Client: This site asks for two kinds of chemistry at once. Arginines sit beside greasy side chains, with a few acids among them, so a binder has to answer charge and oil in the same small space. The target is an HxlR family transcriptional regulator from Sphingobacterium sp. Ag1, and the binder is a nanobody, numbered straight along its chain.
Target sequence: MVSDFLFVLNGKWKLPILISLRFENKRFSEISKSIPGITERMLSKELRFLELNNLIKRTIYGNYPVRIEYEITEHGKTLDLVLLELKKWAQKHGEILFDSDC
Starting nanobody: QVKLQESGGGLVQPGESLTLSCAVSVRSESILWMGWYRQAPGKQREMVASIDDYGTTNYLDSVKGRFTVSRDNTKNTVKLQMNSLKPEDTAIYYCNALIMEGGDEEEYWGQGTQVTVSS

Predicted starting complex, target first:
């Protein structure tokens, strides 16, 4: 239910990571650079968590040269409308808090 | 700077064992993936065994059951135990790693170590 959602998508990093993957960032370094303030340790932990919850998948291309890529799973993509509505709500919430001072 | 150094190669007879070692000059937390490749004369380089930061291993079919890759994070080393060696295992063996350094992930190679199994 709602607590299951909060367990899976809690904290400040999981949603930005999913959004980063939607903007064609695939490699660890690309994702890290796209999210201000995230450390490599935090990103590694969060990627592992998202993978264990089947929201992303990790693919290792072992053909020379080696490359590790992350992408959103089909299950993870089912959150796209939820993420869009959360973004709309957050933008409106911010406008209400700051514009109401005018 | 990142440096990979292989050791443990040599000349052996069929059925004997060797242990290859690869020492890595960075902290183990920075190492996302490590692998062993080999290249025999006139052939393309091929991946033999790999181990990632989750501990998941993969092997070339022809070496499964004979070779074991392992990782010692306290010593920043990767080892390849090669049992029941055959003449077709003769090759230069290379250590390879994908490492996070300076905010970028880059692939690094060792110089190679020769393994020769007499025929």
């Amino acid at each position: 239910m709602v607590s299951d959602f909060l367990f899976v998508l809690n904290g400040k990093w999981k949603l930005p990571i999913l959004i980063s993957l939607r903007f064609e960032n695939k490699r660890f370094s690309e994702i890290s650079k796209s999210i201000p303030g995230i450390t490599e340790r935090m990103l590694s932990k969060e990627l592992r968590f998202l993978e264990l919850n089947n929201l992303i998948k990790r693919t290792i291309y072992g053909n020379y040269p080696v490359r590790i890529e992350y992408e959103i799973t089909e299950h993870g993509k089912t959150l796209d409308l939820v993420l869009l509505e959360l973004k709309k709500w957050a933008q409106k919430h911010g406008e209400i808090l700051f514009d109401s001072d005018c | 700077q990142v440096k990979l150094q292989e050791s443990g190669g040599g000349l052996v007879q069929p059925g004997e064992s060797l242990t290859l070692s690869c020492a890595v000059s960075v902290r183990s937390e920075s190492i996302l993936w490590m692998g062993w490749y080999r290249q025999a004369p006139g052939k393309q380089r091929e991946m033999v065994a790999s181990i990632d930061d989750y501990g998941t291993t993969n092997y070339l079919d022809s070496v499964k059951g004979r070779f074991t890759v392992s990782r010692d994070n306290t010593k920043n080393t990767v080892k390849l135990q090669m049992n029941s060696l055959k003449p077709e295992d003769t090759a230069i063996y290379y250590c390879n790693a994908l490492i996070m350094e300076g905010g970028d992930e880059e692939e690094y190679w060792g110089q190679g170590t020769q393994v020769t199994v007499s025929s």

Consultant: Every structure and every verdict here is computed, and no experiment stands behind any of it. In the starting model, the second loop (CDR2) faces the target's Arg58 and the third (CDR3) reaches its Arg27, while Val66 and Ile68 offer grease between them.

Client: Trial 1 combines Asp53→Glu/Leu98→Ile/Glu105→Met. Any binding benefit from that?

Consultant: None; it's a predicted liability, and the start remains the incumbent. Before the change, Asp53 in CDR2 forms a salt bridge with target Arg58, and Leu98 in CDR3 packs on Val66 and Ile68. Glu105, also in CDR3, pairs with Arg27. The new model gives no dependable placement. Methionine cannot offer Arg27 a charge, which may contribute, but the three replacements are not separated.

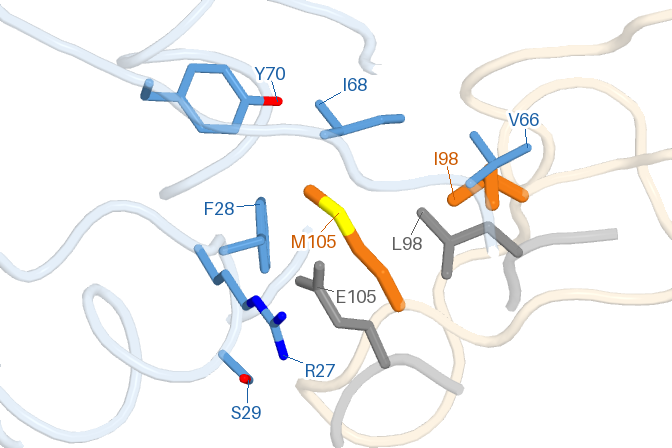
Glu105→Met and Leu98→Ile, old side chains in gray and new ones in orange, near target residues Arg27, Phe28, Val66 and Ile68 in blue. Each close-up shows one of several predicted models, with close polar atoms joined by dashes; only those that persist from model to model count as bonds in the text.

Client: Trial 2 is Asp52→Tyr/Asp53→Thr/Tyr54→Leu/Glu107→Phe. Is it a neutral change as far as binding goes?

Consultant: No, it's predicted to be detrimental, and the incumbent stays. Asp52 and Asp53 both pair with the target's Arg58, and Tyr54 packs on Arg48 and Arg58 while hydrogen-bonding to Glu51. In CDR3, Glu107 rests on Pro65 and bonds to the backbone of Val66. None of these contacts can be confirmed in the variant. A likely factor is that both acids facing Arg58 are gone.

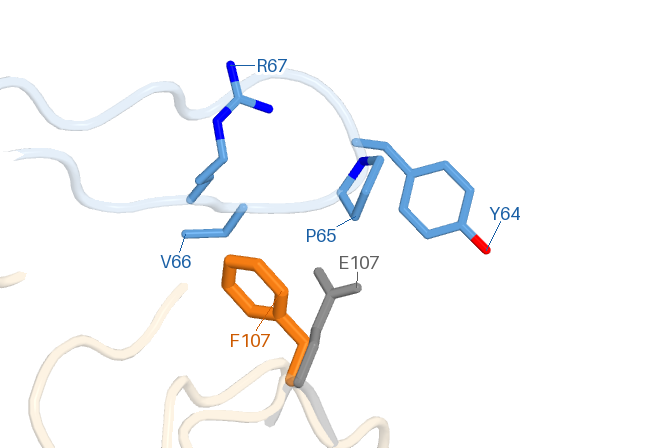
Glu107→Phe, laid onto the earlier design's pose, near target residues Tyr64, Pro65, Val66 and Arg67.

Client: Trial 3 brings Leu32→Tyr/Tyr54→Trp/Gly103→Asp/Glu105→Leu. Does it weaken the interaction between the binder and the target?

Consultant: Yes, the predicted interaction weakens, so nothing carries forward. Leu32 in CDR1 and Gly103 in CDR3 make only light contact in the incumbent. Tyr54 and Glu105 do more, the first at Arg48, Glu51 and Arg58, the second at Arg27. Leucine at 105 leaves that arginine without its charged partner, a plausible part of the loss. The variant's own pose is too uncertain to say more.

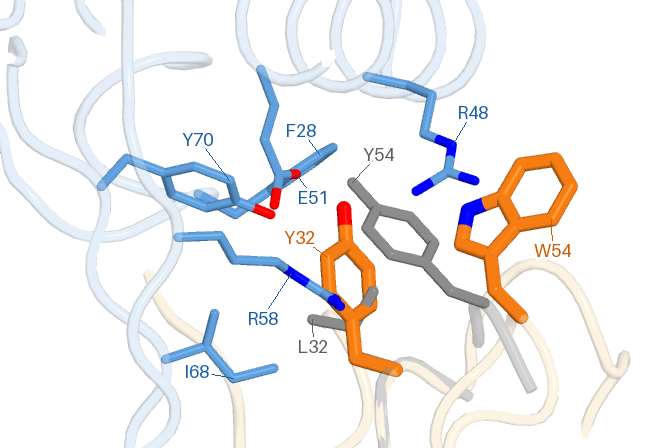
Tyr54→Trp and Leu32→Tyr, laid onto the earlier design's pose, near target residues Arg48, Glu51, Arg58 and Ile68.

Client: In trial 4 the replacements are Trp33→Tyr/Asp52→Met/Asn96→Glu/Asp104→Glu. How's binding affected?

Consultant: Negatively, by prediction, and the incumbent is unchanged. Trp33 in CDR1 packs on target Ile60 and Val66. Asp52 touches Ile60 too and pairs with Arg58; Asp104 in CDR3 pairs with Lys33, and Asn96 only grazes Val66. Methionine at 52 removes a negative charge beside Arg58, which may hurt, though the model settles on no clear arrangement and four changes are tangled together.

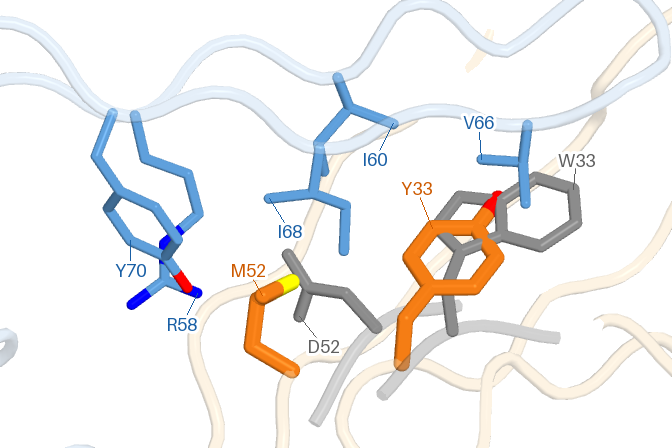
Trp33→Tyr and Asp52→Met near target residues Arg58, Ile60, Val66 and Ile68.

Client: I need a binder at least as good as the incumbent. Does the trial 5 variant, Leu32→Lys alone, clear that bar?

Consultant: Yes, it roughly matches it in the predictions, but without a gain the incumbent keeps Leu32. The leucine lightly touches Arg58 and Ile68; the lysine does the same and also grazes Ser44. Elsewhere, Met100 stops packing on Ser29 and Glu105 stops packing on Arg27. With so little contact at 32 to begin with, a swap there probably has little to disturb.

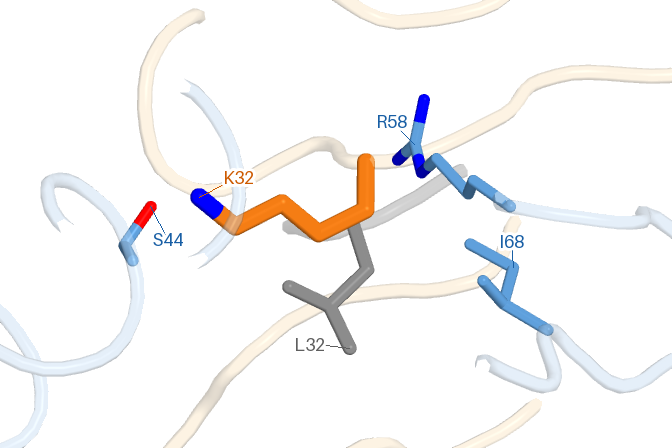
Leu32→Lys near target residues Ser44, Arg58 and Ile68.

Client: Trial 6 rewrites CDR2 with Asp52→Tyr/Asp53→Gln/Tyr54→Asp. Tell me if it compromises binding.

Consultant: Yes, predicted binding is compromised, and the incumbent holds. The starting loop places two acids against Arg58, with Tyr54 packed beside them and bonded to Glu51. The variant moves the only acid to 54, where it would sit near the target's own Glu51. Like charges repel, so that is one possible cause, but the three replacements arrive together and no reliable pose shows their contacts.

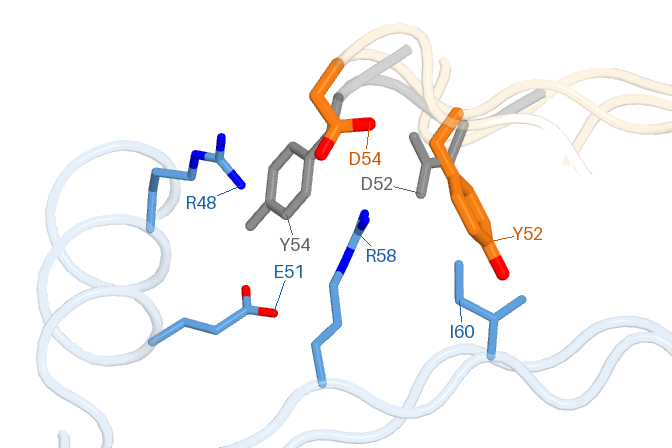
Tyr54→Asp and Asp52→Tyr, laid onto the earlier design's pose, near target residues Arg48, Glu51, Arg58 and Ile60.

Client: Any binding benefit from trial 7, Asp53→Gly/Asn96→Lys/Gly103→Phe/Glu105→His?

Consultant: No, the prediction is a loss, and none of it is kept. Glycine has no side chain to pair with Arg58 as Asp53 does. Histidine lacks the firm negative charge that Glu105 presents to Arg27. Either gap could matter, as could the bulk of phenylalanine where Gly103 barely meets Ser29, Lys33 and Glu40. The modelled interface is too unsure to choose among them.

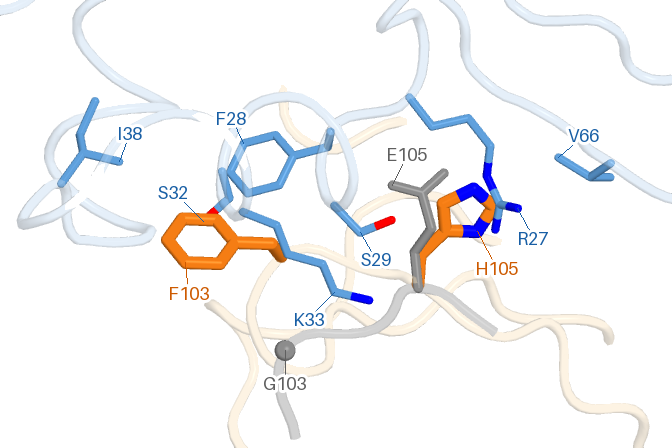
Glu105→His and Gly103→Phe, laid onto the earlier design's pose, near target residues Arg27, Phe28, Ser29 and Lys33.

Client: Trial 8 stays within CDR3: Asn96→Ile/Met100→His/Gly103→Tyr/Glu105→Phe. Is it neutral for binding?

Consultant: No, it's detrimental in the predictions, and the incumbent stands. Met100 packs on target Phe28, Ser29 and Glu40, next to Glu105's contacts with Arg27, Phe28 and Ser29. Phenylalanine at 105 gives up the charge facing Arg27, a reasonable suspect. Which contacts survive is unclear, and the other three replacements may share the blame.

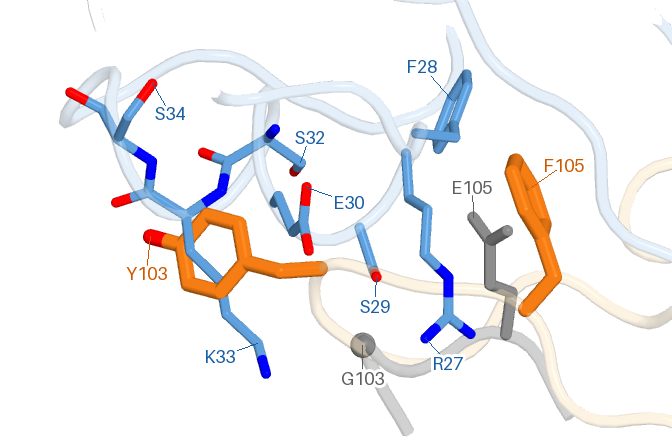
Glu105→Phe and Gly103→Tyr, laid onto the earlier design's pose, near target residues Arg27, Phe28, Ser29 and Lys33.

Client: Trial 9 is Trp33→Tyr/Met100→Phe/Glu107→Ser. Does it weaken the interaction?

Consultant: No, the interaction is predicted to tighten, and all three replacements enter the incumbent. Tyr33 still packs on Ile60 and Val66, and Phe100 still covers Phe28, Ser29 and Glu40. Ser107 only brushes Val66, giving up Glu107's contacts there and at Pro65. Asn96 now packs on Val66, while Asp104 loses its salt bridge with Lys33. An aromatic ring at 100 may suit Phe28, but the contact list alone doesn't explain the gain.

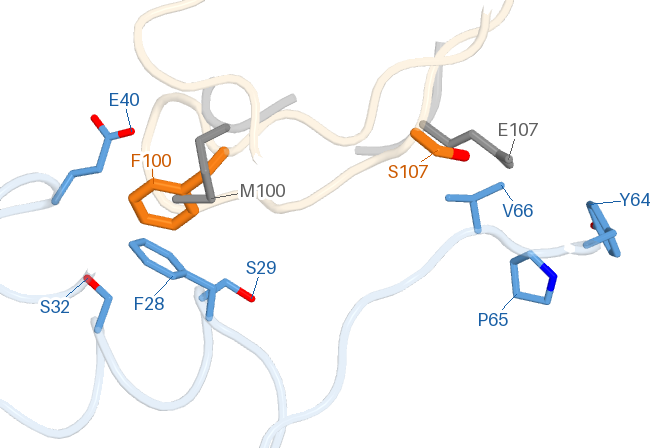
Met100→Phe and Glu107→Ser near target residues Phe28, Glu40, Pro65 and Val66.

Client: Against that new incumbent, trial 10 makes Ser30→Gly/Asp52→Ile/Asn96→Arg/Glu105→Leu. How's binding affected?

Consultant: Negatively, and by a large predicted margin; the incumbent stays. Asp52 and Glu105 are the acids that meet Arg58 and Arg27, and both become greasy. Asn96, which packs on Val66, becomes a positive charge. Losing two charge pairs at once is a likely contributor. Ser30 in CDR1 scarcely touches Glu40, so its role is harder to guess, and the variant's pose is no guide.

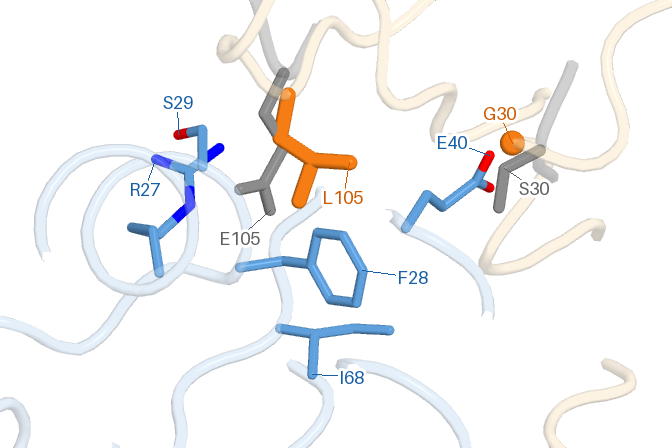
Glu105→Leu and Ser30→Gly, laid onto the earlier design's pose, near target residues Arg27, Phe28, Ser29 and Glu40.

Client: Does trial 11, Tyr33→Glu/Tyr54→Arg/Glu105→Asp, at least match the incumbent?

Consultant: No, it falls far short in the predictions, and is dropped. Tyr33 packs on greasy Ile60 and Val66, a poor setting for a charged glutamate. Tyr54 lies against Arg48 and Arg58, where another arginine adds like charge. Those two mismatches plausibly matter. Asp105 keeps the negative charge but is shorter, and its own effect can't be isolated or read from so uncertain a model.

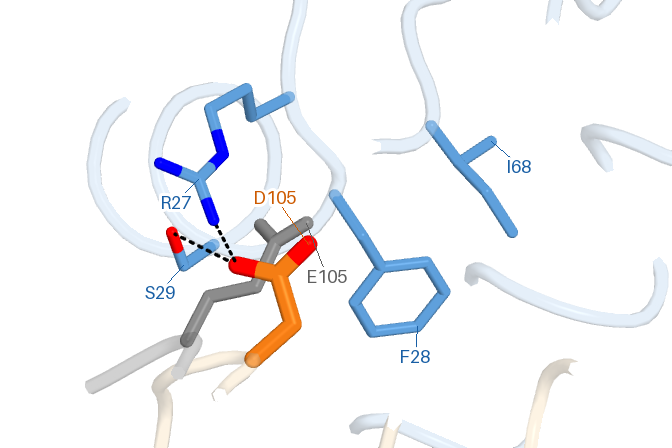
Glu105→Asp near target residues Arg27, Phe28, Ser29 and Ile68.

Client: Trial 12 has Tyr33→Ile/Tyr54→Asp/Phe100→Asn/Ser107→Leu. Does it compromise binding?

Consultant: Yes, severely, according to the predictions, so the incumbent is untouched. Three aromatic side chains disappear: Tyr33 from Ile60 and Val66, Tyr54 from Arg48 and Arg58, and Phe100 from Phe28, Ser29 and Glu40. That shared loss of aromatic surface is a fair inference for the drop. Ser107 makes only slight contact with Val66, and what leucine does there can't be resolved.

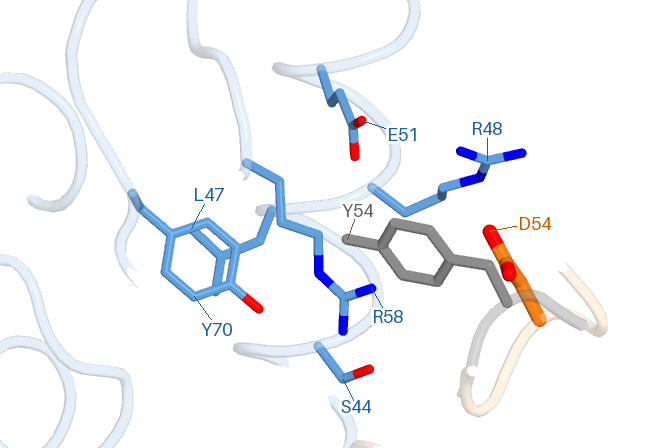
Tyr54→Asp, laid onto the earlier design's pose, near target residues Ser44, Arg48, Glu51 and Arg58.

Client: Any benefit from trial 13, Leu32→Ser/Asn96→Asp/Leu98→Ile/Glu105→Lys?

Consultant: None; a large predicted loss, and the incumbent remains. In its current pose Leu32 packs on Phe28, Asn96 on Val66, and Leu98 on Arg67 and Ile68. Glu105 still pairs with Arg27, so lysine there sets positive against positive. That reversal is the plainest suspect, but it comes with three companions and no trustworthy view of the new interface.

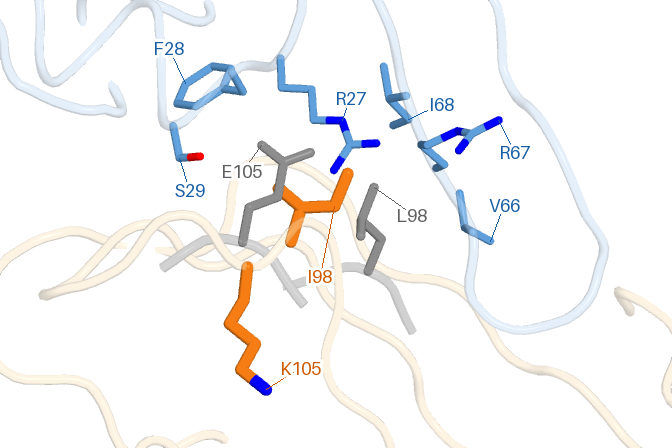
Glu105→Lys and Leu98→Ile near target residues Arg27, Phe28, Val66 and Ile68.

Client: Trial 14 is a single replacement, Asp53→Gln. Is it neutral?

Consultant: No, it's predicted to be beneficial, and Gln53 joins the incumbent. Asp53's salt bridge with Arg58 gives way to a hydrogen bond from Gln53 to target Ser44. Tyr54 also gains hydrogen bonds to Ser44, both to its side chain and to its backbone, while Asp52 stops packing on Ile60. Because nothing else changes, the predicted gain belongs to this replacement; a polar, uncharged side chain seems to suit Ser44.

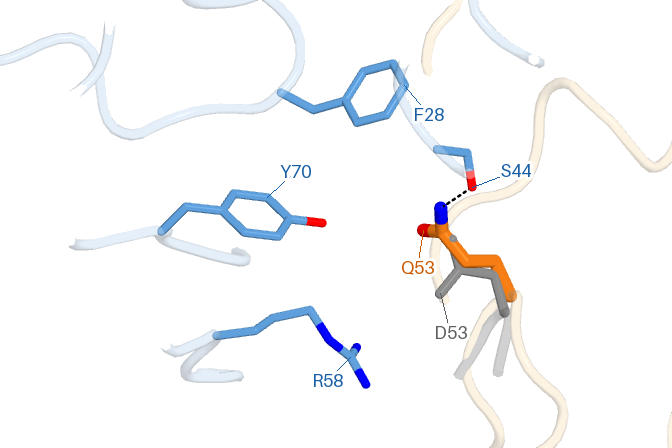
Asp53→Gln near target residues Phe28, Ser44, Arg58 and Tyr70.

Client: Does trial 15, Tyr33→Val/Tyr54→Phe/Asn96→Tyr/Phe100→Asn, weaken the interaction?

Consultant: Yes, greatly, by prediction, and nothing is carried forward. Val33 packs on Ile68 instead of Ile60 and Val66. Phe54 packs on Ser44, Leu47, Arg48 and Arg58 but, without a hydroxyl, loses Tyr54's bonds to Ser44. Tyr96 stays on Val66. Asn100 keeps Phe28 and Ser29 and bonds to Glu40, as does Ser30, while Leu98 leaves Arg67. The lost Ser44 bonds may count, but many contacts survive and don't account for so large a fall.

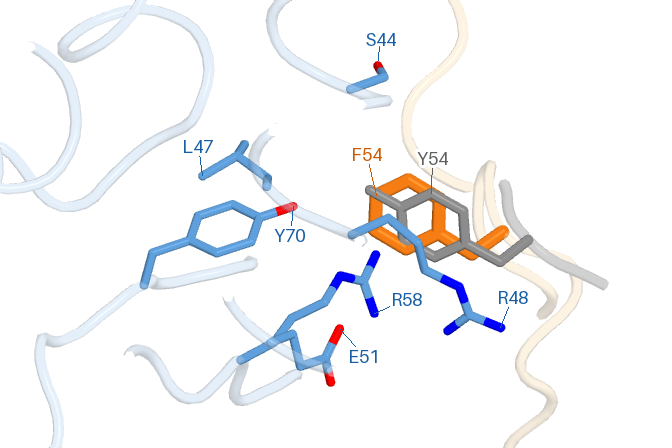
Tyr54→Phe near target residues Ser44, Leu47, Arg48 and Arg58.

Client: Trial 16 makes Leu32→Lys/Gln53→Asp/Leu98→Ile/Glu105→Asn. How's binding affected?

Consultant: Positively, in the predictions, and all four replacements are adopted. The binder shifts on the target. Lys32 packs on Ile68, Asp53 recovers its salt bridge with Arg58, and Ile98 packs on Val66, Arg67 and Ile68. Asn105 gives up its predecessor's charge pair with Arg27, keeping a backbone hydrogen bond there and packing on Ile68. Asp104 now pairs with Arg27, so a neighboring acid may cover that loss. No single replacement can claim the gain.

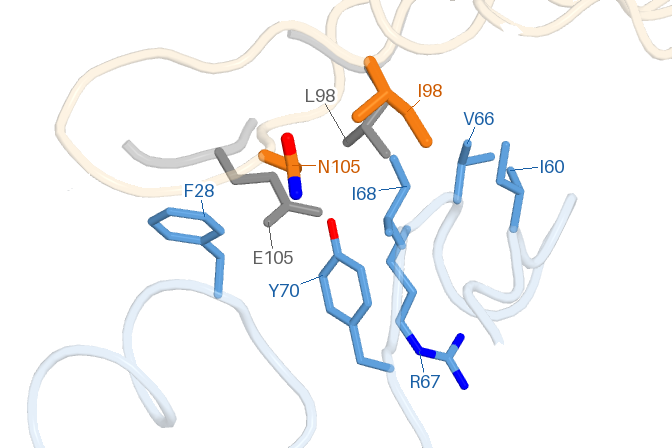
Glu105→Asn and Leu98→Ile, with the old binder laid onto the new pose, near target residues Ile60, Val66, Arg67 and Ile68.

Client: So where does that leave the design?

Consultant: The trial 16 variant is the best overall, predicted to be far better than the start, with moderate confidence in its modelled interface. It differs from the start by Leu32→Lys, Trp33→Tyr, Leu98→Ile, Met100→Phe, Glu105→Asn and Glu107→Ser; position 53 is back to aspartate.
Final nanobody: QVKLQESGGGLVQPGESLTLSCAVSVRSESIKYMGWYRQAPGKQREMVASIDDYGTTNYLDSVKGRFTVSRDNTKNTVKLQMNSLKPEDTAIYYCNAIIFEGGDNESYWGQGTQVTVSS

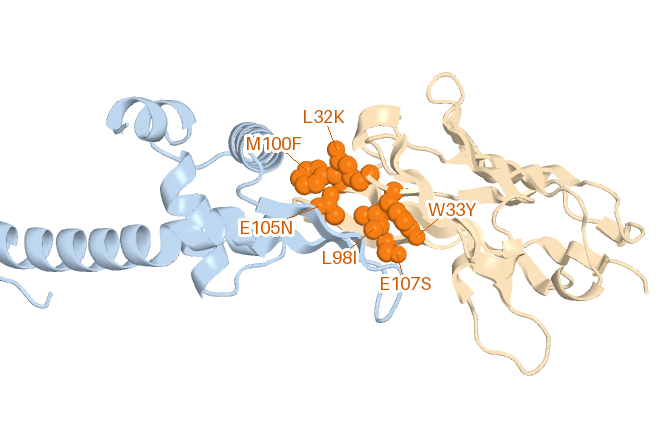
The whole final complex, target in pale blue and binder in pale orange, with the side chains that differ from the start as orange spheres.

Client: What does this target want from a binder, then?

Consultant: The predictions favor acids opposite the arginines. Asp52 faces Arg58 throughout, and every set that replaces it loses. Position 53 accepts aspartate or glutamine, depending on the surrounding pose. Arg27 also appears to want an acid, supplied by Glu105 at first and by Asp104 at the end, with Glu106 pairing there too. Asparagine at 105 is therefore favored only in that final setting; greasy, aromatic or positive replacements there all fall in losing sets.

They also favor aromatic side chains at three places. Position 33 works as tryptophan or tyrosine against Ile60 and Val66. Tyr54 combines packing with hydrogen bonds, and no set that changes it succeeds. Phe100 covers Phe28. At 98, leucine or isoleucine suits the greasy strip of Val66 and Ile68.

Avoid charge or isoleucine at 96, where asparagine persists, and bulk at 103 and 107. These cautions are softer, since those replacements always come in company. Position 32 is more forgiving: lysine alone costs nothing noticeable. Only that trial and Asp53→Gln isolate a single replacement, so the other lessons are patterns worth testing one change at a time.